Design review of a minibinder against a GIY-YIG domain-containing protein

The starting design was a 92-residue minibinder that laid its first helix across a GIY-YIG domain-containing protein from the Patescibacteria group. Every structure here was computed, and each effect came from comparing predicted interfaces rather than from measurement.

Target sequence: MHPCLYVLKSLKNGRFYIGSTSDLERRLKEHFGNKSKYTRETGPYKIVFSQIYETLHEARRAEKWLKSLKDRSFIVRIIQSGRLEKKF

Starting design: NEAEARVRAAILRFTFDTLLQMLGGGVSDDDEPAKAFIRDFVSDLKNYLAANPGALRFTSEEIREVEEGARRLPDVAPEDFAELIALLKANQ

Modelled complex:
Amino acid sequence: MHPCLYVLKSLKNGRFYIGSTSDLERRLKEHFGNKSKYTRETGPYKIVFSQIYETLHEARRAEKWLKSLKDRSFIVRIIQSGRLEKKF
Amino acid sequence: NEAEARVRAAILRFTFDTLLQMLGGGVSDDDEPAKAFIRDFVSDLKNYLAANPGALRFTSEEIREVEEGARRLPDVAPEDFAELIALLKANQ
């Protein structure tokens, strides 16, 4: 179990989707693997960022904070650097 | 470490599923961003599987989808595609 923040990018429209999970493997299967038939409209997706946290609480706070910025340029910058330096 | 290895494997599996969706939907001959993504990922996954046997597993159906995609894209990393397909078969 590895709590993490992740960012998906739609390859169709370029939009970013921010999430967090305690199990990235299972979460990613849920988006595409077994049951989704709605990826046609906004998919396919690529993971463009991930960062492991010590706890799910920290990952959830990071998700909430990053969503609250509503700042695409900041998301591009953390993708390029590979790290979100803010502590949660 | 172990956590980073598991996250890396999960990302590669997810990106492989994205590749299958792109190949299944068709890639236009002039879609250079799609071709660049495919070249980079095919090389990355090939190198990963060679270095990490058994870390990911693939079905015969998935392998056939990659084979079909490769045939439709003969100018997109054909040597890397051929090597990837062999490695996918070794990891069924």
């Amino acid at each position: 179990m590895h709590p993490c923040l992740y960012v998906l990018k739609s390859l169709k429209n370029g939009r970013f989707y921010i999430g967090s999970t305690s199990d990235l493997e299972r979460r990613l299967k849920e988006h595409f693997g077994n049951k989704s038939k709605y990826t046609r409209e906004t998919g396919p997706y690529k993971i463009v960022f991930s960062q492991i946290y010590e706890t799910l609480h920290e990952a959830r706070r990071a998700e909430k904070w990053l969503k609250s910025l509503k700042d695409r340029s900041f998301i591009v910058r953390i993708i390029q650097s590979g790290r979100l330096e803010k502590k949660f | 470490n172990e956590a980073e290895a598991r996250v890396r494997a999960a990302i590669l599996r997810f990106t492989f599923d994205t590749l299958l969706q792109m190949l299944g939907g068709g890639v236009s001959d002039d879609d250079e961003p799609a071709k660049a993504f495919i070249r980079d990922f095919v090389s990355d996954l090939k190198n990963y599987l060679a270095a990490n046997p058994g870390a990911l597993r693939f079905t015969s159906e998935e392998i056939r989808e990659v084979e079909e995609g490769a045939r439709r894209l003969p100018d997109v990393a054909p040597e890397d595609f051929a090597e990837l397909i062999a490695l996918l078969k070794a990891n069924q």

Along that helix, the binder's A3 met the target's H2, V7 met I52, A10 lay against L24 and E25, and I11 rested on I47. Binder F14 sat among target L8, L28, F32, Y45, K46 and I47, a largely hydrophobic patch where helix and strands came together. Binder T18 touched target P44 and hydrogen-bonded to the backbone of Y45, while Q21 lay against F32 and P44. From the binder's second helix, F37 reached target K46. This design was the initial parent sequence, and each mutant was compared with the parent sequence, meaning the best design up to that point.

Within the binder, replacing F with R at position 14 sharply decreased the predicted affinity for the target. The phenylalanine had nestled against target L8, L28, F32 and I47, whereas the arginine mutant could not be placed with confidence. Burying a charged group among such nonpolar side chains was probably costly.

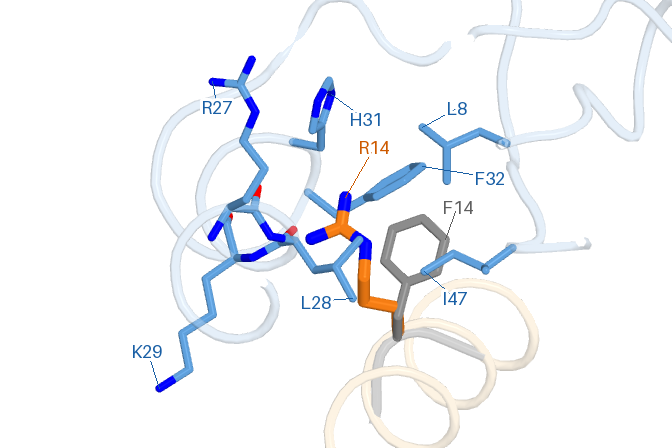
F to R at binder position 14, overlaid on the parent's pose, with the old side chain gray, the new one orange and target residues including L8, L28, F32 and I47 blue. These views use one predicted model apiece and draw its polar contacts as dashes; the description keeps to bonds found in a majority of the models.

Applied to this binder, A to K at position 3 was predicted to be roughly neutral for binding. The lysine touched target H2 just as the alanine had. Near the tip of the helix, a long, flexible side chain could presumably keep its charge in solvent.

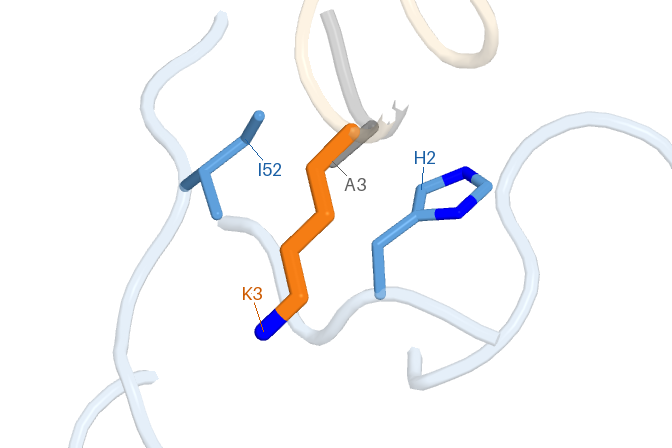
A to K at binder position 3, with target H2 and I52.

The computed verdict on F to G at position 14 was that it destabilized binding. No reliable arrangement emerged for the complex. Glycine left nothing to fill the space between target L28, F32 and I47, and its flexibility may also have loosened the helix.

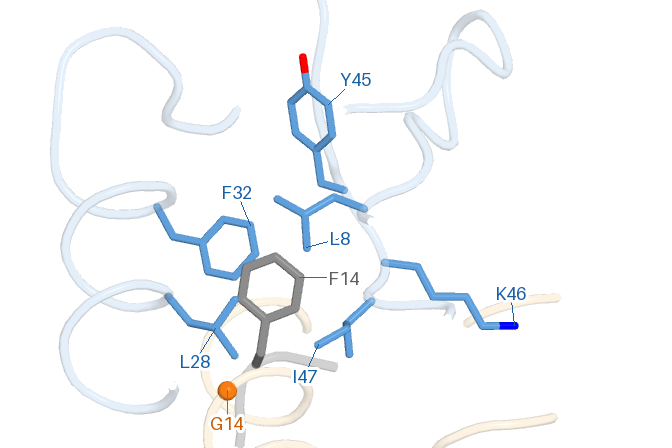
F to G at binder position 14, with target L8, L28, F32 and I47.

After F to V at position 14, the modelled affinity was lower. Valine kept target L28 and F32 and picked up E25, but no longer reached L8, Y45, K46 or I47 on the strands. Binder T18 also came away from target P44. Although hydrophobic, valine appeared too short to span the patch.

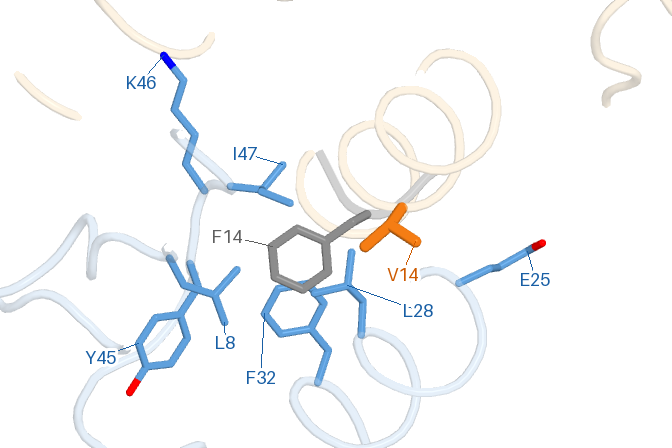
F to V at binder position 14, with target L8, E25, L28, F32 and I47.

With F to P at position 14 in place, predicted binding fell steeply, and the binder's position on the target became uncertain. Proline lacks the amide hydrogen that a helix needs, so it probably distorted the main binding helix besides removing the aromatic ring.

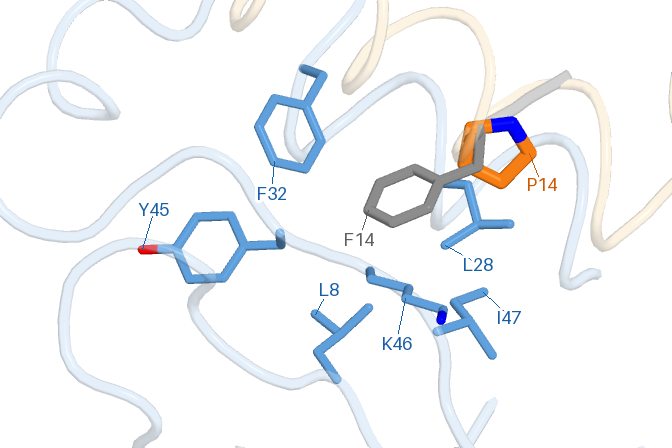
F to P at binder position 14, superimposed on the parent's pose, with target L8, L28, F32 and Y45.

Changing I to A at position 11 reduced the binder's predicted affinity. Alanine still touched target I47, but binder F14, about a turn along the helix, lost target L8. The bulk of isoleucine may have both covered I47 and helped seat the neighboring ring.

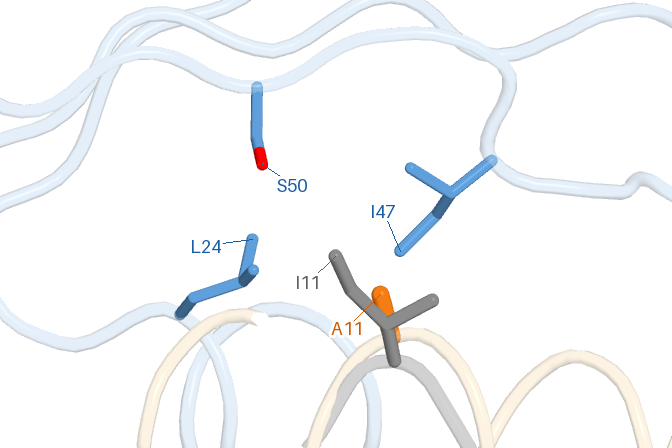
I to A at binder position 11, with target L24, I47 and S50.

T to W at position 18 was predicted to be highly detrimental to binding. The small threonine had fitted against target P44 and bonded to the Y45 backbone, while tryptophan yielded no trustworthy complex. Its large indole ring plausibly lacked room so close to the target's main chain.

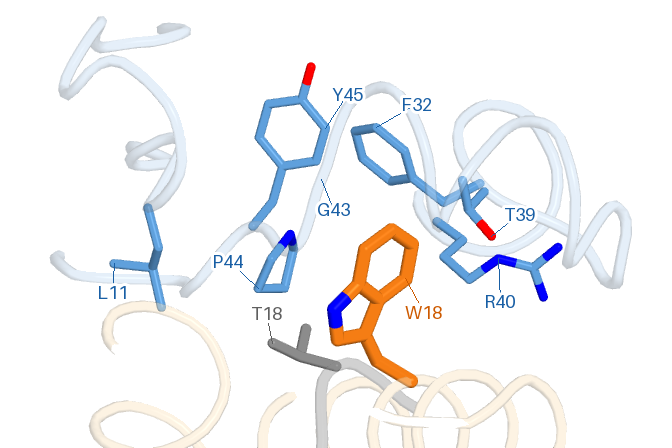
T to W at binder position 18, with target F32, P44 and Y45.

F to L at position 14 was judged strongly destabilizing for the modelled complex. No dependable pose replaced the one in which phenylalanine had bridged the target's helix and strands. Hydrophobicity alone seemed insufficient, suggesting a need for the flat ring beside target F32 and Y45. The contacts did not explain why leucine fared worse than valine or glycine.

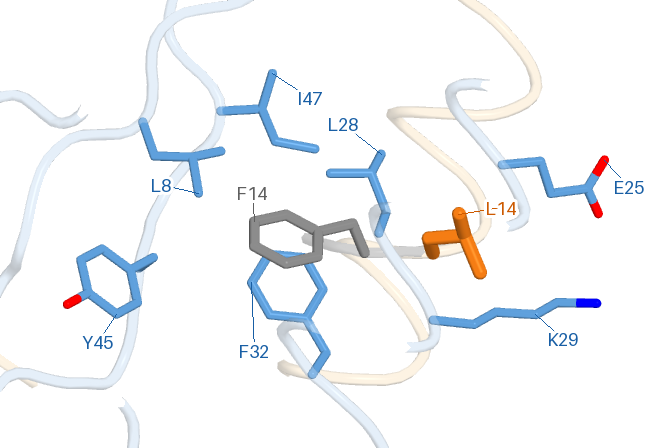
F to L at binder position 14, with target L8, L28, F32 and Y45.

Following T to R at position 18, the expected affinity was much lower, and the mutant had no convincing placement. Like tryptophan, arginine was probably too large for the space threonine had occupied by target P44 and Y45. Its positive charge may also have been unwelcome near target K12 and K46.

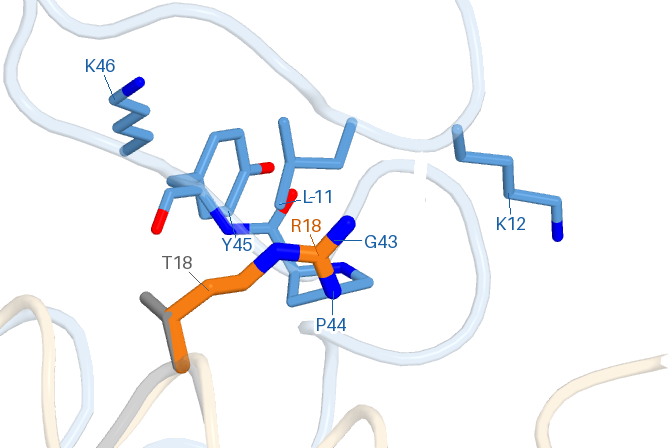
T to R at binder position 18, laid onto the parent's pose, with target K12, P44, Y45 and K46.

With Q to D at position 21, computed binding dropped. Glutamine had lain against target F32 and P44, whereas aspartate touched Y38 and made a backbone hydrogen bond with it. Binder F14 also lost target L8. The new bond apparently did not compensate for putting a shorter, charged side chain beside a nonpolar surface.

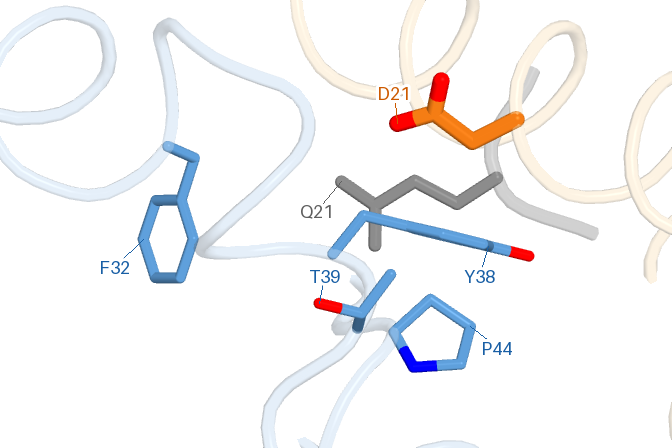
Q to D at binder position 21, with target F32, Y38 and P44.

In the binder's first helix, T to Y at position 18 greatly decreased the predicted affinity. Threonine's fit against target P44 and Y45 gave way to an unresolved binding mode. Tyrosine retained a hydroxyl, but at the far end of a bulky ring, so crowding was again the likely explanation.

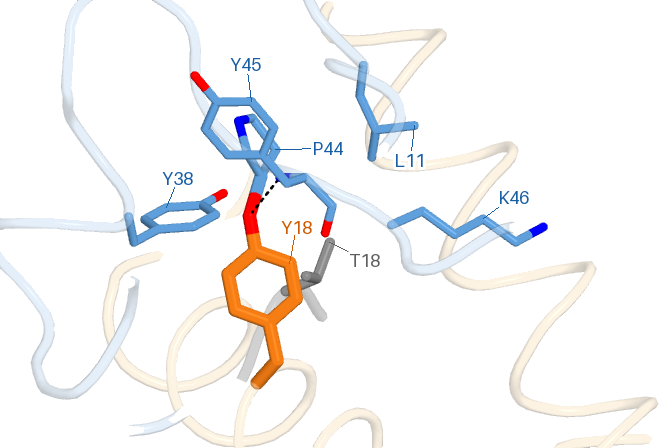
T to Y at binder position 18, with target P44, Y45 and K46.

Introducing F to K at position 14 was predicted to be very harmful to binding. The model could not settle on a placement for this mutant. As with arginine, a flexible chain ending in a positive charge seemed a poor substitute for a ring enclosed by target L8, L28, F32 and I47.

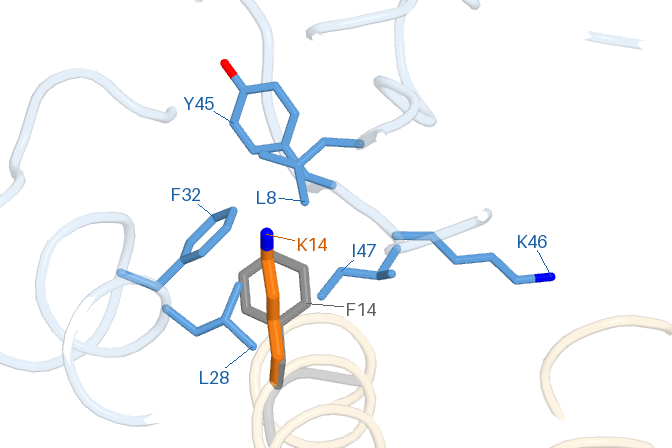
F to K at binder position 14, overlaid on the parent's pose, with target L8, L28, F32 and I47.

A to T at position 3 came out as destabilizing for predicted binding. Both residues touched target H2, so the contacts offered no explanation. Because lysine had been tolerated, size alone was an unlikely cause. Threonine, which branches close to the backbone, may simply have suited the helix less well than alanine or lysine.

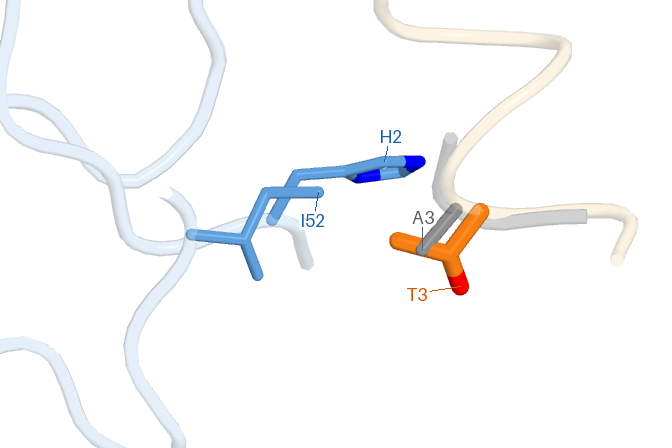
A to T at binder position 3, with target H2 and I52.

After E to Q at position 4, the modelled affinity was about the same. Glutamate had only grazed target I52, and glutamine rested on it more fully. Removing the charge may have eased that approach, but this contact at the edge of the interface brought no clear benefit.

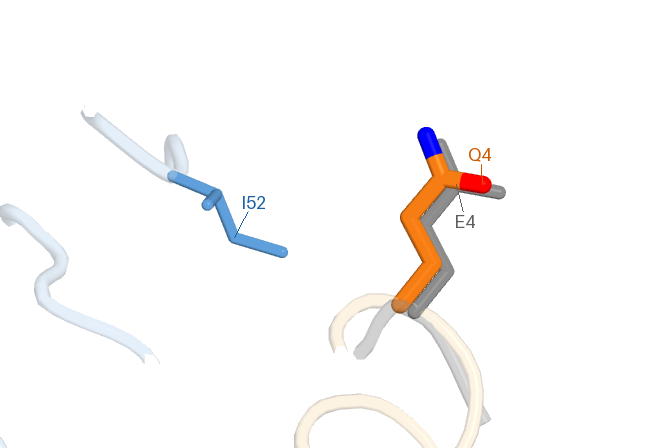
E to Q at binder position 4, with target I52.

With Q to E at position 21 in place, predicted binding declined. Glutamate kept target P44 but lost F32. Since its shape nearly matches that of glutamine, and aspartate had also lost F32, negative charge looked like the shared liability beside that aromatic ring.

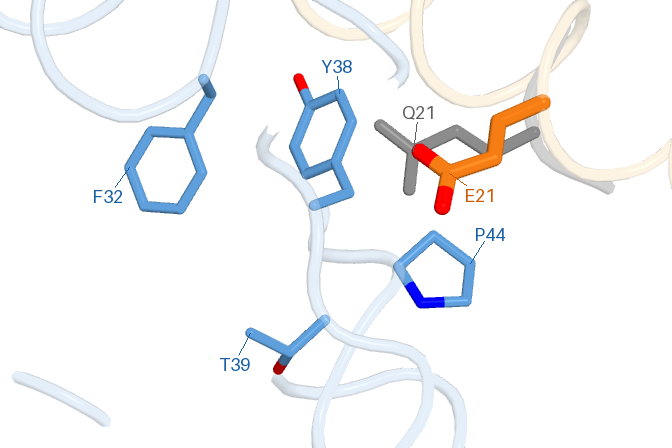
Q to E at binder position 21, with target F32 and P44.

Within the loop after the binder's first helix, D to A at position 29 greatly increased the predicted affinity. Neither residue made a lasting contact with the target, but the interface shifted elsewhere. Binder F41 gained target L11 and K46, and binder E4 settled onto I52. Meanwhile binder F37 left K46, and T18 lost both its contact with P44 and its hydrogen bond to Y45. Removing a charge from this acidic loop may have changed how the helices were presented, although that was only an inference. This mutant became the parent sequence.

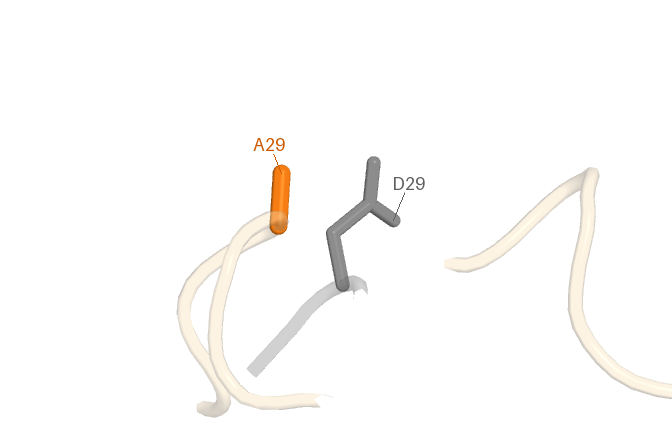
D to A at binder position 29, with no target residue near enough to be drawn.

Applied to that parent sequence, E to R at position 65 was predicted to be beneficial for binding. The position lay in the binder's third helix, and neither side chain consistently touched the target. Elsewhere, binder A3 gained target I52, and binder F37 and F41 both gained P44. The charge reversal presumably acted through the binder's own fold, though the contacts did not reveal how. This replacement was also kept.

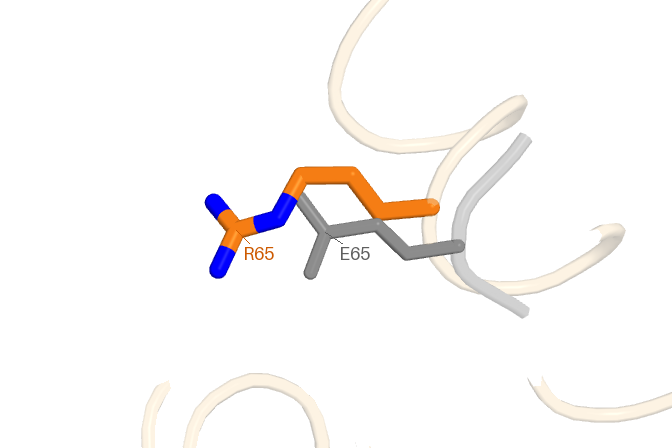
E to R at binder position 65, with no target residue within drawing range.

The best design overall therefore combined D to A at position 29 with E to R at position 65. It had a confidently modelled interface and was predicted to bind far better than the starting design.

Final design: NEAEARVRAAILRFTFDTLLQMLGGGVSADDEPAKAFIRDFVSDLKNYLAANPGALRFTSEEIRRVEEGARRLPDVAPEDFAELIALLKANQ

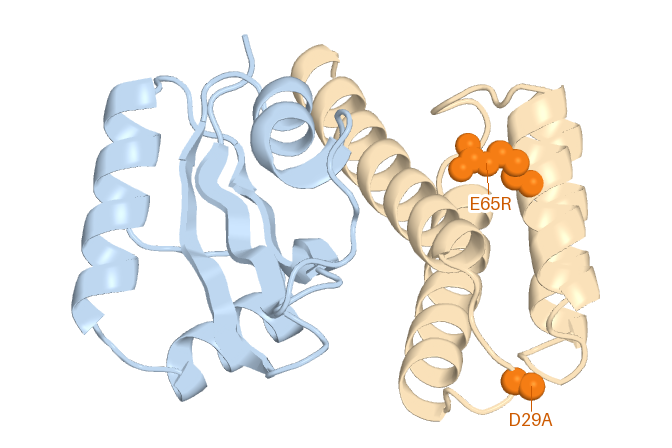
The whole final complex, with the target pale blue, the binder pale orange and the side chains that differ from the start shown as orange spheres.

Against this target, the predictions favored a helix anchored by phenylalanine at binder position 14, which in the final design met target L8, L28, F32, Y45 and I47. They favored isoleucine over alanine at binder position 11, against target I47, while binder A10 stayed against L24 and E25. At the helix tip, binder A3, E4 and V7 gathered around target I52, and R6 and V7 met H2. Farther along, hydrophobic binder M22, F37 and F41 covered target P44, with both rings also reaching L11. Acidic binder D40 and D44 formed salt bridges with target K46, which F41 also touched. Of these supporting positions, only 3, 4 and 11 were varied, so the other roles rested on modelled contacts alone.

The predictions disfavored every replacement tried at binder position 14, bulky side chains at 18, acids at 21 and threonine at 3. Those comparisons were made on the starting design, and since T18 and Q21 were absent from the final interface, their preferences may depend on the pose. Overall, the predictions favored preserving the aromatic anchor and its hydrophobic neighbors while adjusting residues away from the contact surface, here alanine at 29 and arginine at 65, which accompanied a fuller engagement of the second helix with the target.